# Tuning a minibinder against YwnH

The starting design was a 75-residue minibinder that rested its first two helices against YwnH, a bacterial phosphinothricin acetyltransferase. All structures and effects on binding described here came from a prediction model, and none was measured in a lab.

Target sequence: MSSVVSIRHANRDELAAIVDIYNQSIPKRMATADVEPVSVSSRQAWFDSHHERRPLWVAVKENRVLGWCSLRDFYGRPAYDITAEVAVYIDRDWHGFGVAQYLLRHAINKAPSLGIQTLVAFVFAHNLPSIGLFQKNQFQVWGELPQLARLDKRYVDLTILGLPLNEHRANI

Starting binder: DEREELRRFLRRALEGIERHGKDAAELALVFFQEFVDEFPGNRAARRAYRRMRARIDDPDDFADLLRELLEALEQ

Backbone model:
């Protein structure tokens, strides 16, 4: 093994690479509701919002960021603290190698130790590769929200995918 | 299915090696191991992994092996 792909918490020095990877997804109108590239400076607060229980991970090979995974608050209200939204973005040069699967499995494995009982993903319904990735990892379609967004001149549906990380939750 | 998933992976790896040489071959080897782990009863996959590992220092030889494997899957 001459090289190892590893996952770790993102450093601030990597924010430019994280933003570049995110911006790569915008022209395809598949993954993000942003329609214009975002700046690194506009993402400082987003970076700082991540912490030990809401991490931002990078997958790296020889200091090159291949992709990233973010866990963030679902609704930002205390009752939802047990639920996190997961997002995964991969550098376009490395799509199709399995990096997204690697990052997502890491998030699924770590999430219970972070106090998370449910992961949710918000995916445009026409983003079939992303839906397939989540379903391969046992996420189920929990909702279809028709025409929830407008990208350019098209209305797009939003799919909500969910994964419970513990099967049994009884009221006490 | 397993066969179609493997075919897609090998084609992607070849495309990556064309653009990125050894860097893509190394990434392909790492994630091919994930395929072997997912299908532990597939002895052909384990043999393929060992052959890929043996060729990691020569991306052209590595790519030739991938083409051989793709051809075998299409029979």
């Amino acid at each position: 093994m001459s090289s190892v792909v590893s996952i770790r918490h993102a450093n601030r020095d990597e924010l430019a690479a994280i933003v570049d990877i995110y911006n790569q997804s915008i022209p395809k109108r598949m993954a993000t509701a942003d329609v214009e590239p975002v700046s690194v400076s506009s993402r400082q607060a987003w970076f700082d919002s991540h912490h030990e229980r809401r991490p931002l991970w990078v997958a790296v090979k020889e200091n090159r960021v291949l992709g990233w995974c973010s866990l963030r608050d679902f609704y930002g209200r205390p009752a939802y603290d047990i639920t996190a939204e997961v997002a995964v973005y991969i550098d376009r040069d490395w799509h199709g190698f399995g990096v997204a699967q690697y990052l997502l499995r890491h998030a699924i494995n770590k999430a219970p130790s972070l106090g998370i009982q449910t992961l949710v993903a918000f995916v445009f319904a026409h983003n079939l590769p992303s839906i397939g990735l989540f379903q391969k990892n046992q996420f189920q379609v929990w909702g279809e929200l028709p025409q929830l967004a407008r990208l350019d001149k098209r209305y797009v549906d939003l799919t909500i995918l969910g994964l419970p990380l513990n099967e049994h939750r009884a009221n006490i | 299915d397993e066969r179609e998933e493997l075919r897609r992976f090998l084609r992607r790896a070849l495309e990556g090696i064309e653009r990125h040489g050894k860097d893509a071959a190394e990434l392909a080897l790492v994630f091919f191991q994930e395929f072997v782990d997912e299908f532990p009863g597939n002895r052909a996959a384990r043999r393929a992994y060992r052959r890929m590992r043996a060729r990691i220092d020569d991306p052209d030889d590595f790519a030739d092996l991938l083409r051989e494997l793709l051809e075998a899957l299409e029979q």

The binder lay across the target loop running from D93 to G98. From helix 1, R12 hydrogen-bonded to the loop's backbone, H20 leaned on target D93 and W94, and E5 reached out to form a salt bridge with target K136. From helix 2, L27, A28 and F31 gathered around target F97, while D23 and E26 paired with K61 on a neighbouring target strand.

Each mutant was built from, and compared with, the best design up to that point, called the parent. Mutations always refer to the binder.

## Helix 2 and the aromatic loop

The first mutation was L27I, in helix 2, where leucine lay against target W94 and F97. Predicted affinity stood above the parent's, and I27 was carried forward. Isoleucine kept both aromatic partners and also reached target K61 and L66, while binder H20 gained a hydrogen bond to target D93. The two side chains are equal in size, so the advantage probably came from shape, with the earlier branch fitting better between loop and strands.

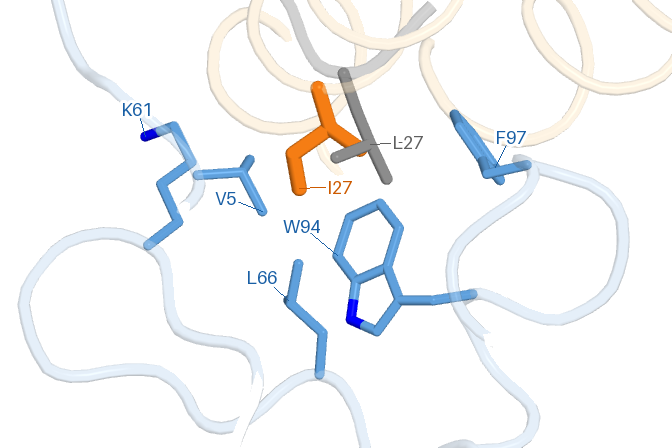
L27I beside target K61, L66, W94 and F97, with the old side chain in gray, the new one in orange and target residues in blue. These views use one predicted model apiece and draw its polar contacts as dashes; the text goes by what most predictions agree on, which may be fewer bonds.

The next mutant combined D23H, F31G and E34Q in helix 2. D23 had formed salt bridges with target K61 and R64, close to the similarly charged E62. F31 had covered target V5, F97, G98, V99 and Y102, and E34 had paired with R105. The model saw little departure from the parent's affinity, so the parent stayed.

H23 hydrogen-bonded to K61 and touched W94, G31 only grazed the loop, and Q34 settled against Q101 and Y102. Binder H20 lost its hydrogen bond, but A24, E26 and V30 found contacts with target F97, V4 and Y102, respectively. Gains may have offset losses, though the mutations could not be judged separately.

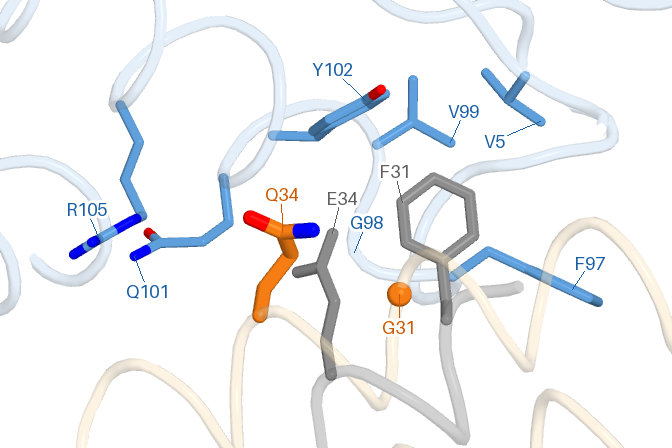
F31G and E34Q, with target residues including F97, V99, Q101, Y102 and R105.

D23E on its own lengthened the acid that bridged target K61 and R64. In this variant the modelled interaction was preserved, and D23 was retained. Glutamate kept the R64 bridge, gave up K61, touched W94 and no longer crowded E62. It looked like a roughly even trade.

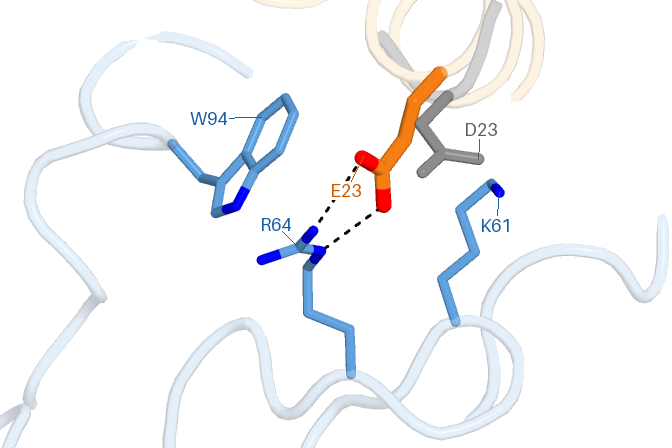
D23E with target K61, R64 and W94.

## Around the turn between the helices

K22E reversed a charge near the start of helix 2, where lysine had no lasting contact with the target. Computed affinity fell below the parent's, and the mutation was dropped. Glutamate found no partner either, so contacts did not explain the loss. Extra negative charge beside binder D23 and E26 may have been unfavorable.

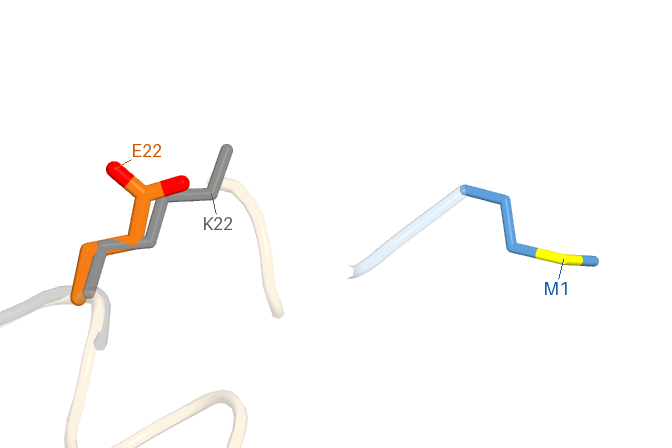
K22E, with target M1 drawn.

R19Y replaced a helix 1 arginine that formed a salt bridge with target D93. The prediction showed essentially no change in affinity, and the parent was kept. Tyrosine made no persistent contact, suggesting that the bridge had contributed little. This is common at the rim of an interface, where water competes for both charges.

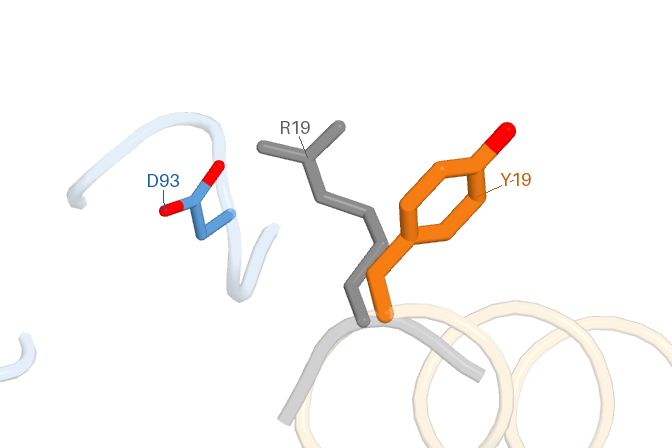
R19Y and target D93.

K22R swapped the non-contacting lysine for another positive residue. The predicted interaction held steady, and K22 remained. Arginine also stayed clear of the target. Taken with K22E, this hinted that charge mattered more here than the exact side chain.

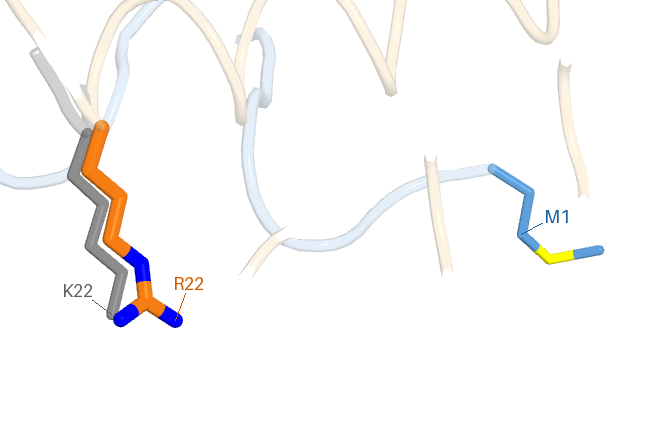
K22R, with target M1 drawn.

A25M enlarged another helix 2 residue that made no regular contact with the target. Expected affinity came out below the parent's, so alanine stayed. Methionine gained no target partner, and binder H20 lost its hydrogen bond to target D93. The extra bulk may have shifted the helices slightly, though the contacts left the cause unclear.

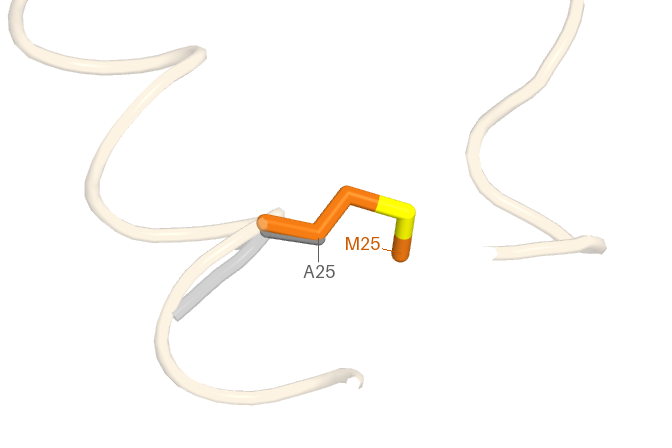
A25M, with no target residue near enough to be drawn.

## Both flanks of the aromatic patch

R8D, H20Y and V30F came together. In helix 1, R8 had no settled target partner, while H20 hydrogen-bonded to target D93 and touched W94. In helix 2, V30 touched target V5. The model predicted an improvement in affinity, and this triple mutant became the parent.

D8 remained out of contact. Y20 kept the histidine's partners and extended to target R64, while F30 spanned target V5 and Y102. Binder R12 lost its contact with target G96. The larger rings plausibly buried more surface on either side of the patch, but this mutant alone could not assign the credit.

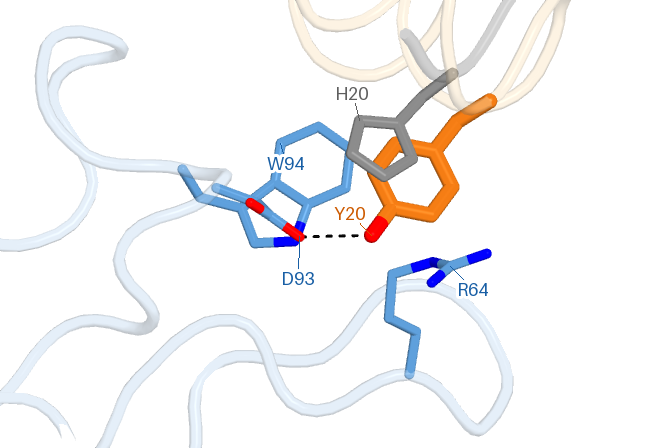
H20Y with target R64, D93 and W94.

Another mutant joined R12K, D23L and A24S. R12 had hydrogen-bonded to the backbone of target R92, D93 and H95 and touched F97. D23 had bridged to K61 and R64, and A24 had sat against W94. The modelled interaction weakened, and none of these mutations was kept.

Of those backbone bonds, K12 retained only the one to R92, though it still touched F97. L23 lay against K61, R64 and W94 without offering them a charge, and S24 put a polar hydroxyl beside the W94 ring. Binder E26 also ended up near the acidic target E62. Any of these changes could have outweighed the new contacts from binder A13 to target F97 and from F30 to V4.

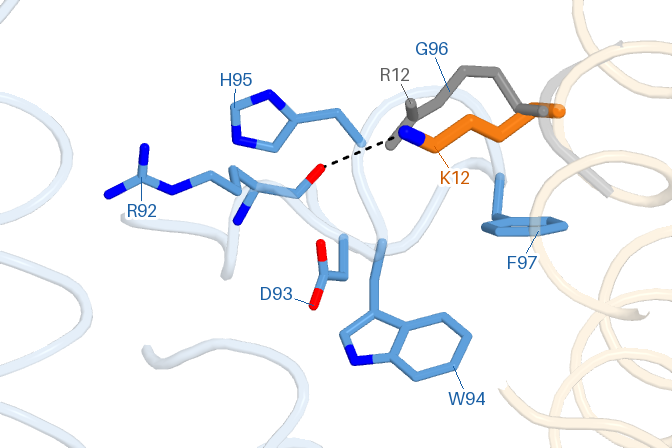
R12K beside the target stretch from R92 to F97.

F30L exchanged the ring spanning target V5 and Y102 for a smaller hydrophobic side chain. Predicted affinity stood far below the parent's, and F30 stayed. Leucine touched V4 and V5 but no longer reached Y102. Hydrophobicity alone was apparently insufficient, and the ring's reach toward the target helix seemed to matter.

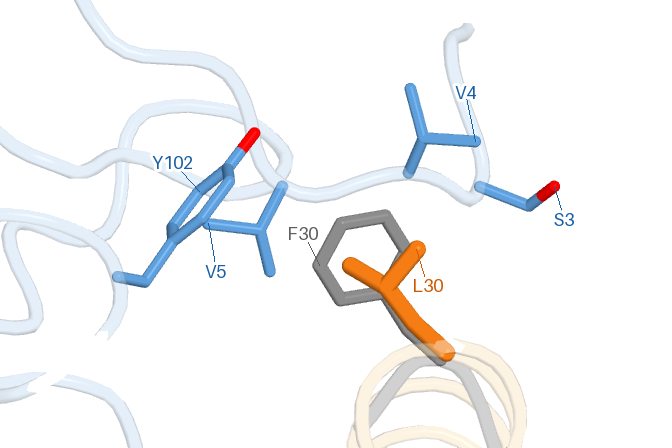
F30L with target S3, V4, V5 and Y102.

Y20D put a short acid in place of the tyrosine that touched target R64, D93 and W94 and hydrogen-bonded to D93. Computed affinity was about unchanged, leaving Y20 in place. Aspartate still touched W94 and formed a salt bridge with R64, although it sat near the negative D93. Binder R19 added a hydrogen bond to the D93 backbone, and R12 regained target G96. These interactions may have made up for the missing ring.

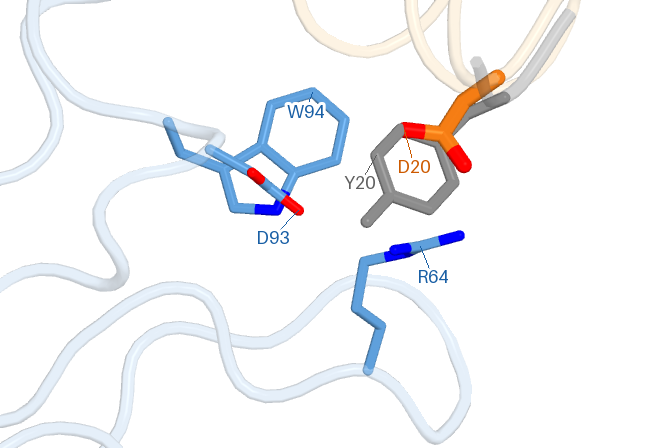
Y20D with target R64, D93 and W94.

## The surface around target F97

A28L enlarged the helix 2 alanine that rested against target F97. The predicted interaction was greatly weakened, and the mutation was discarded. Despite its size, leucine held no consistent contact with the target. Most likely the space suited only a small side chain, and a larger one disturbed the close approach of helix 2 to F97.

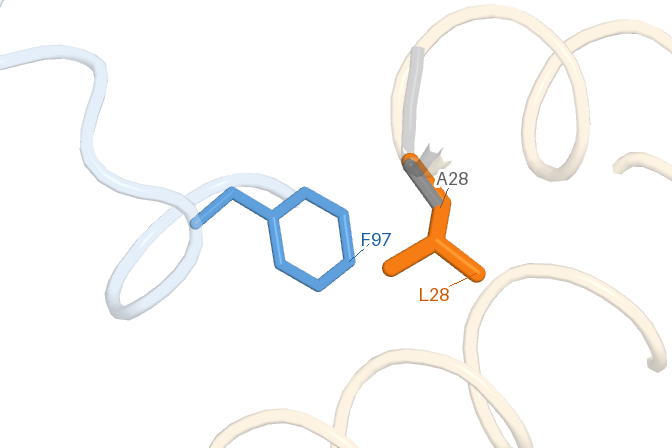
A28L and target F97.

F31L trimmed the ring that covered target V5, F97, G98, V99 and Y102. Expected affinity stood level with the parent's, and F31 was retained. Leucine kept F97, V99 and Y102, while binder I27 picked up target V5, F30 picked up V4 and R12 touched G96. Neighbours seemed able to compensate here, in keeping with the earlier mutant containing F31G.

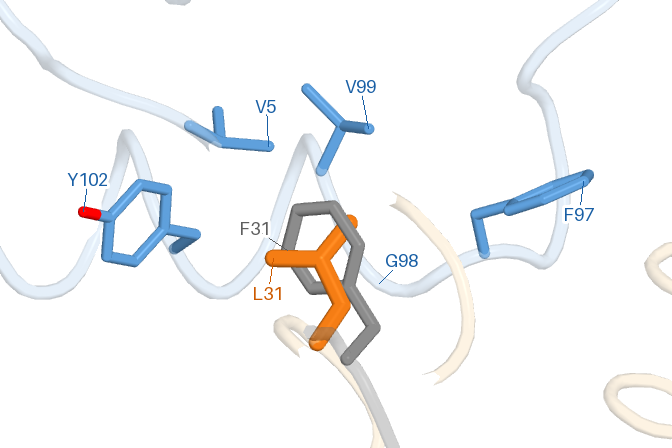
F31L with target V5, F97, G98, V99 and Y102.

F30S placed a small polar residue where phenylalanine had joined target V5 and Y102. The model predicted a steep decline in affinity, so the parent stood. Serine merely brushed V4 and V5, and new contacts from binder I27 to target V5 and from R53 to M1 evidently did not compensate. As with leucine, the link to Y102 was gone, which strengthened the case for phenylalanine here.

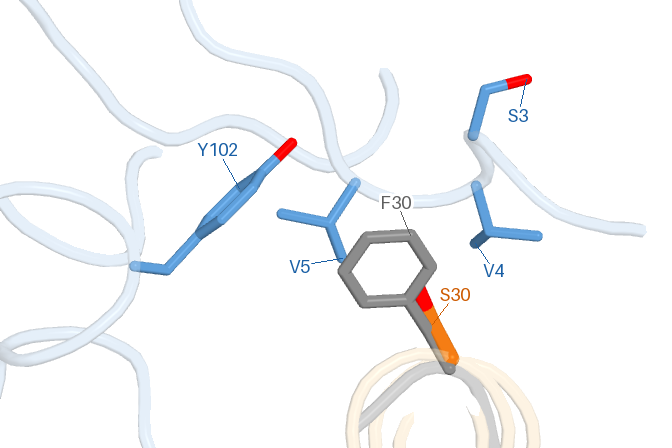
F30S with target S3, V4, V5 and Y102.

A24L, I27M and F30W then altered the face of helix 2 together. A24 had touched target W94, I27 had nestled among K61, L66, W94 and F97, and F30 had met V5 and Y102. The computed interaction was much weaker, and the mutant was set aside. The model could not place this binder reliably, so no new contacts could be read from it. Longer or bulkier side chains may have overfilled a snug surface, but no single mutation could be blamed.

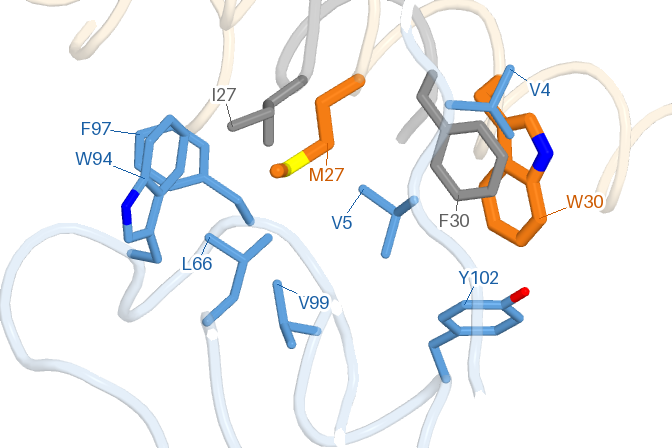
I27M and F30W, with target residues including V5, L66, W94, F97 and Y102.

## Helix 1 along the loop

Y20I substituted a branched hydrocarbon for the tyrosine contacting target R64, D93 and W94. Predicted affinity fell far below the parent's, and Y20 stayed. Isoleucine kept only W94, and binder R12 shifted from target F97 to G96. Binder R19 bonded to the D93 backbone and F30 reached target V4, apparently to little effect. Since aspartate had been tolerated, the likely problem was the absence of a polar group to engage R64 or D93.

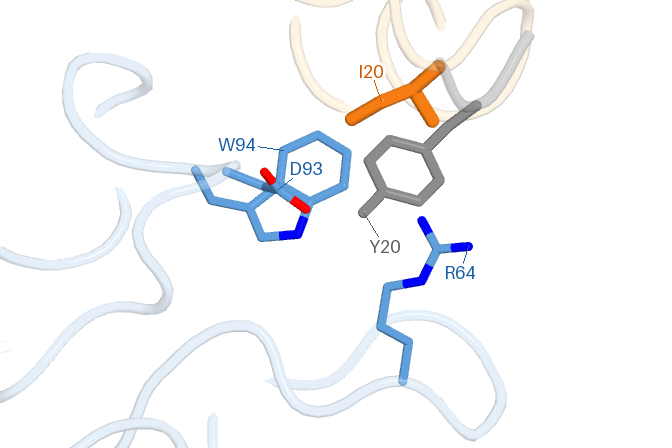
Y20I with target R64, D93 and W94.

R12S shortened the arginine that touched target F97 and hydrogen-bonded to the backbone of R92, D93 and H95. The model predicted improved affinity, and S12 was carried forward. Serine gave up those hydrogen bonds and sat against G96 and F97, while binder F30 gained target V4. A small residue may have let helix 1 settle against the loop without the cost of immobilizing a long, charged side chain. The earlier lysine, still long and charged, would not have offered that benefit.

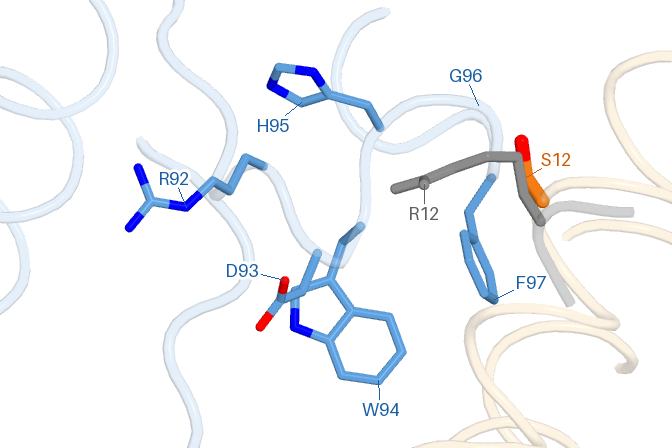
R12S beside target R92, D93, H95, G96 and F97.

## What this surface asks of a binder

The R12S mutant was the best design overall, carrying R8D, R12S, H20Y, L27I and V30F. Its predicted affinity was far better than that of the starting design, and the model was confident in its interface.

Final binder: DEREELRDFLRSALEGIERYGKDAAEIALFFFQEFVDEFPGNRAARRAYRRMRARIDDPDDFADLLRELLEALEQ

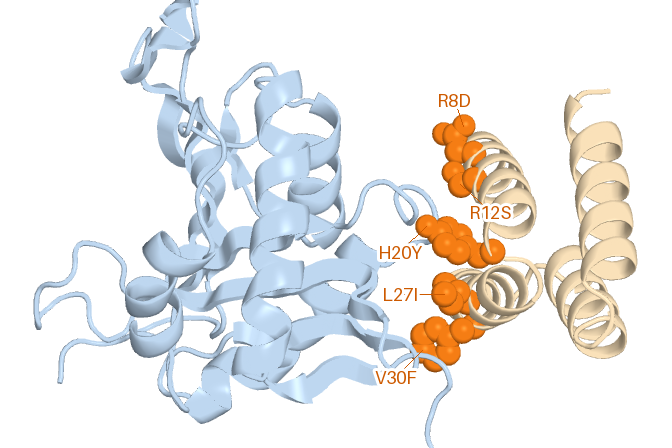
The final complex, with the target in pale blue, the binder in pale orange and side chains that differ from the start as orange spheres.

The predictions favored a closely fitted hydrophobic core around target W94 and F97, extending to V5 and Y102. On the binder, that meant isoleucine at 27, a small alanine at 28 and phenylalanine at 30 to reach Y102. Position 31 was more forgiving and accepted leucine. Along the loop, serine was preferred to arginine at 12, and position 20 suited a side chain with a polar group for target R64 or D93, either tyrosine or aspartate.

Salt bridges lined the rim, but those from binder R19, D23 and E34 could be removed with little predicted change in some mutants, so they appeared secondary. The predictions argued against extra bulk at 25 or 28, a smaller residue at 30, a purely hydrophobic one at 20, an acid at 22, and bulking up several positions on the helix 2 face at once.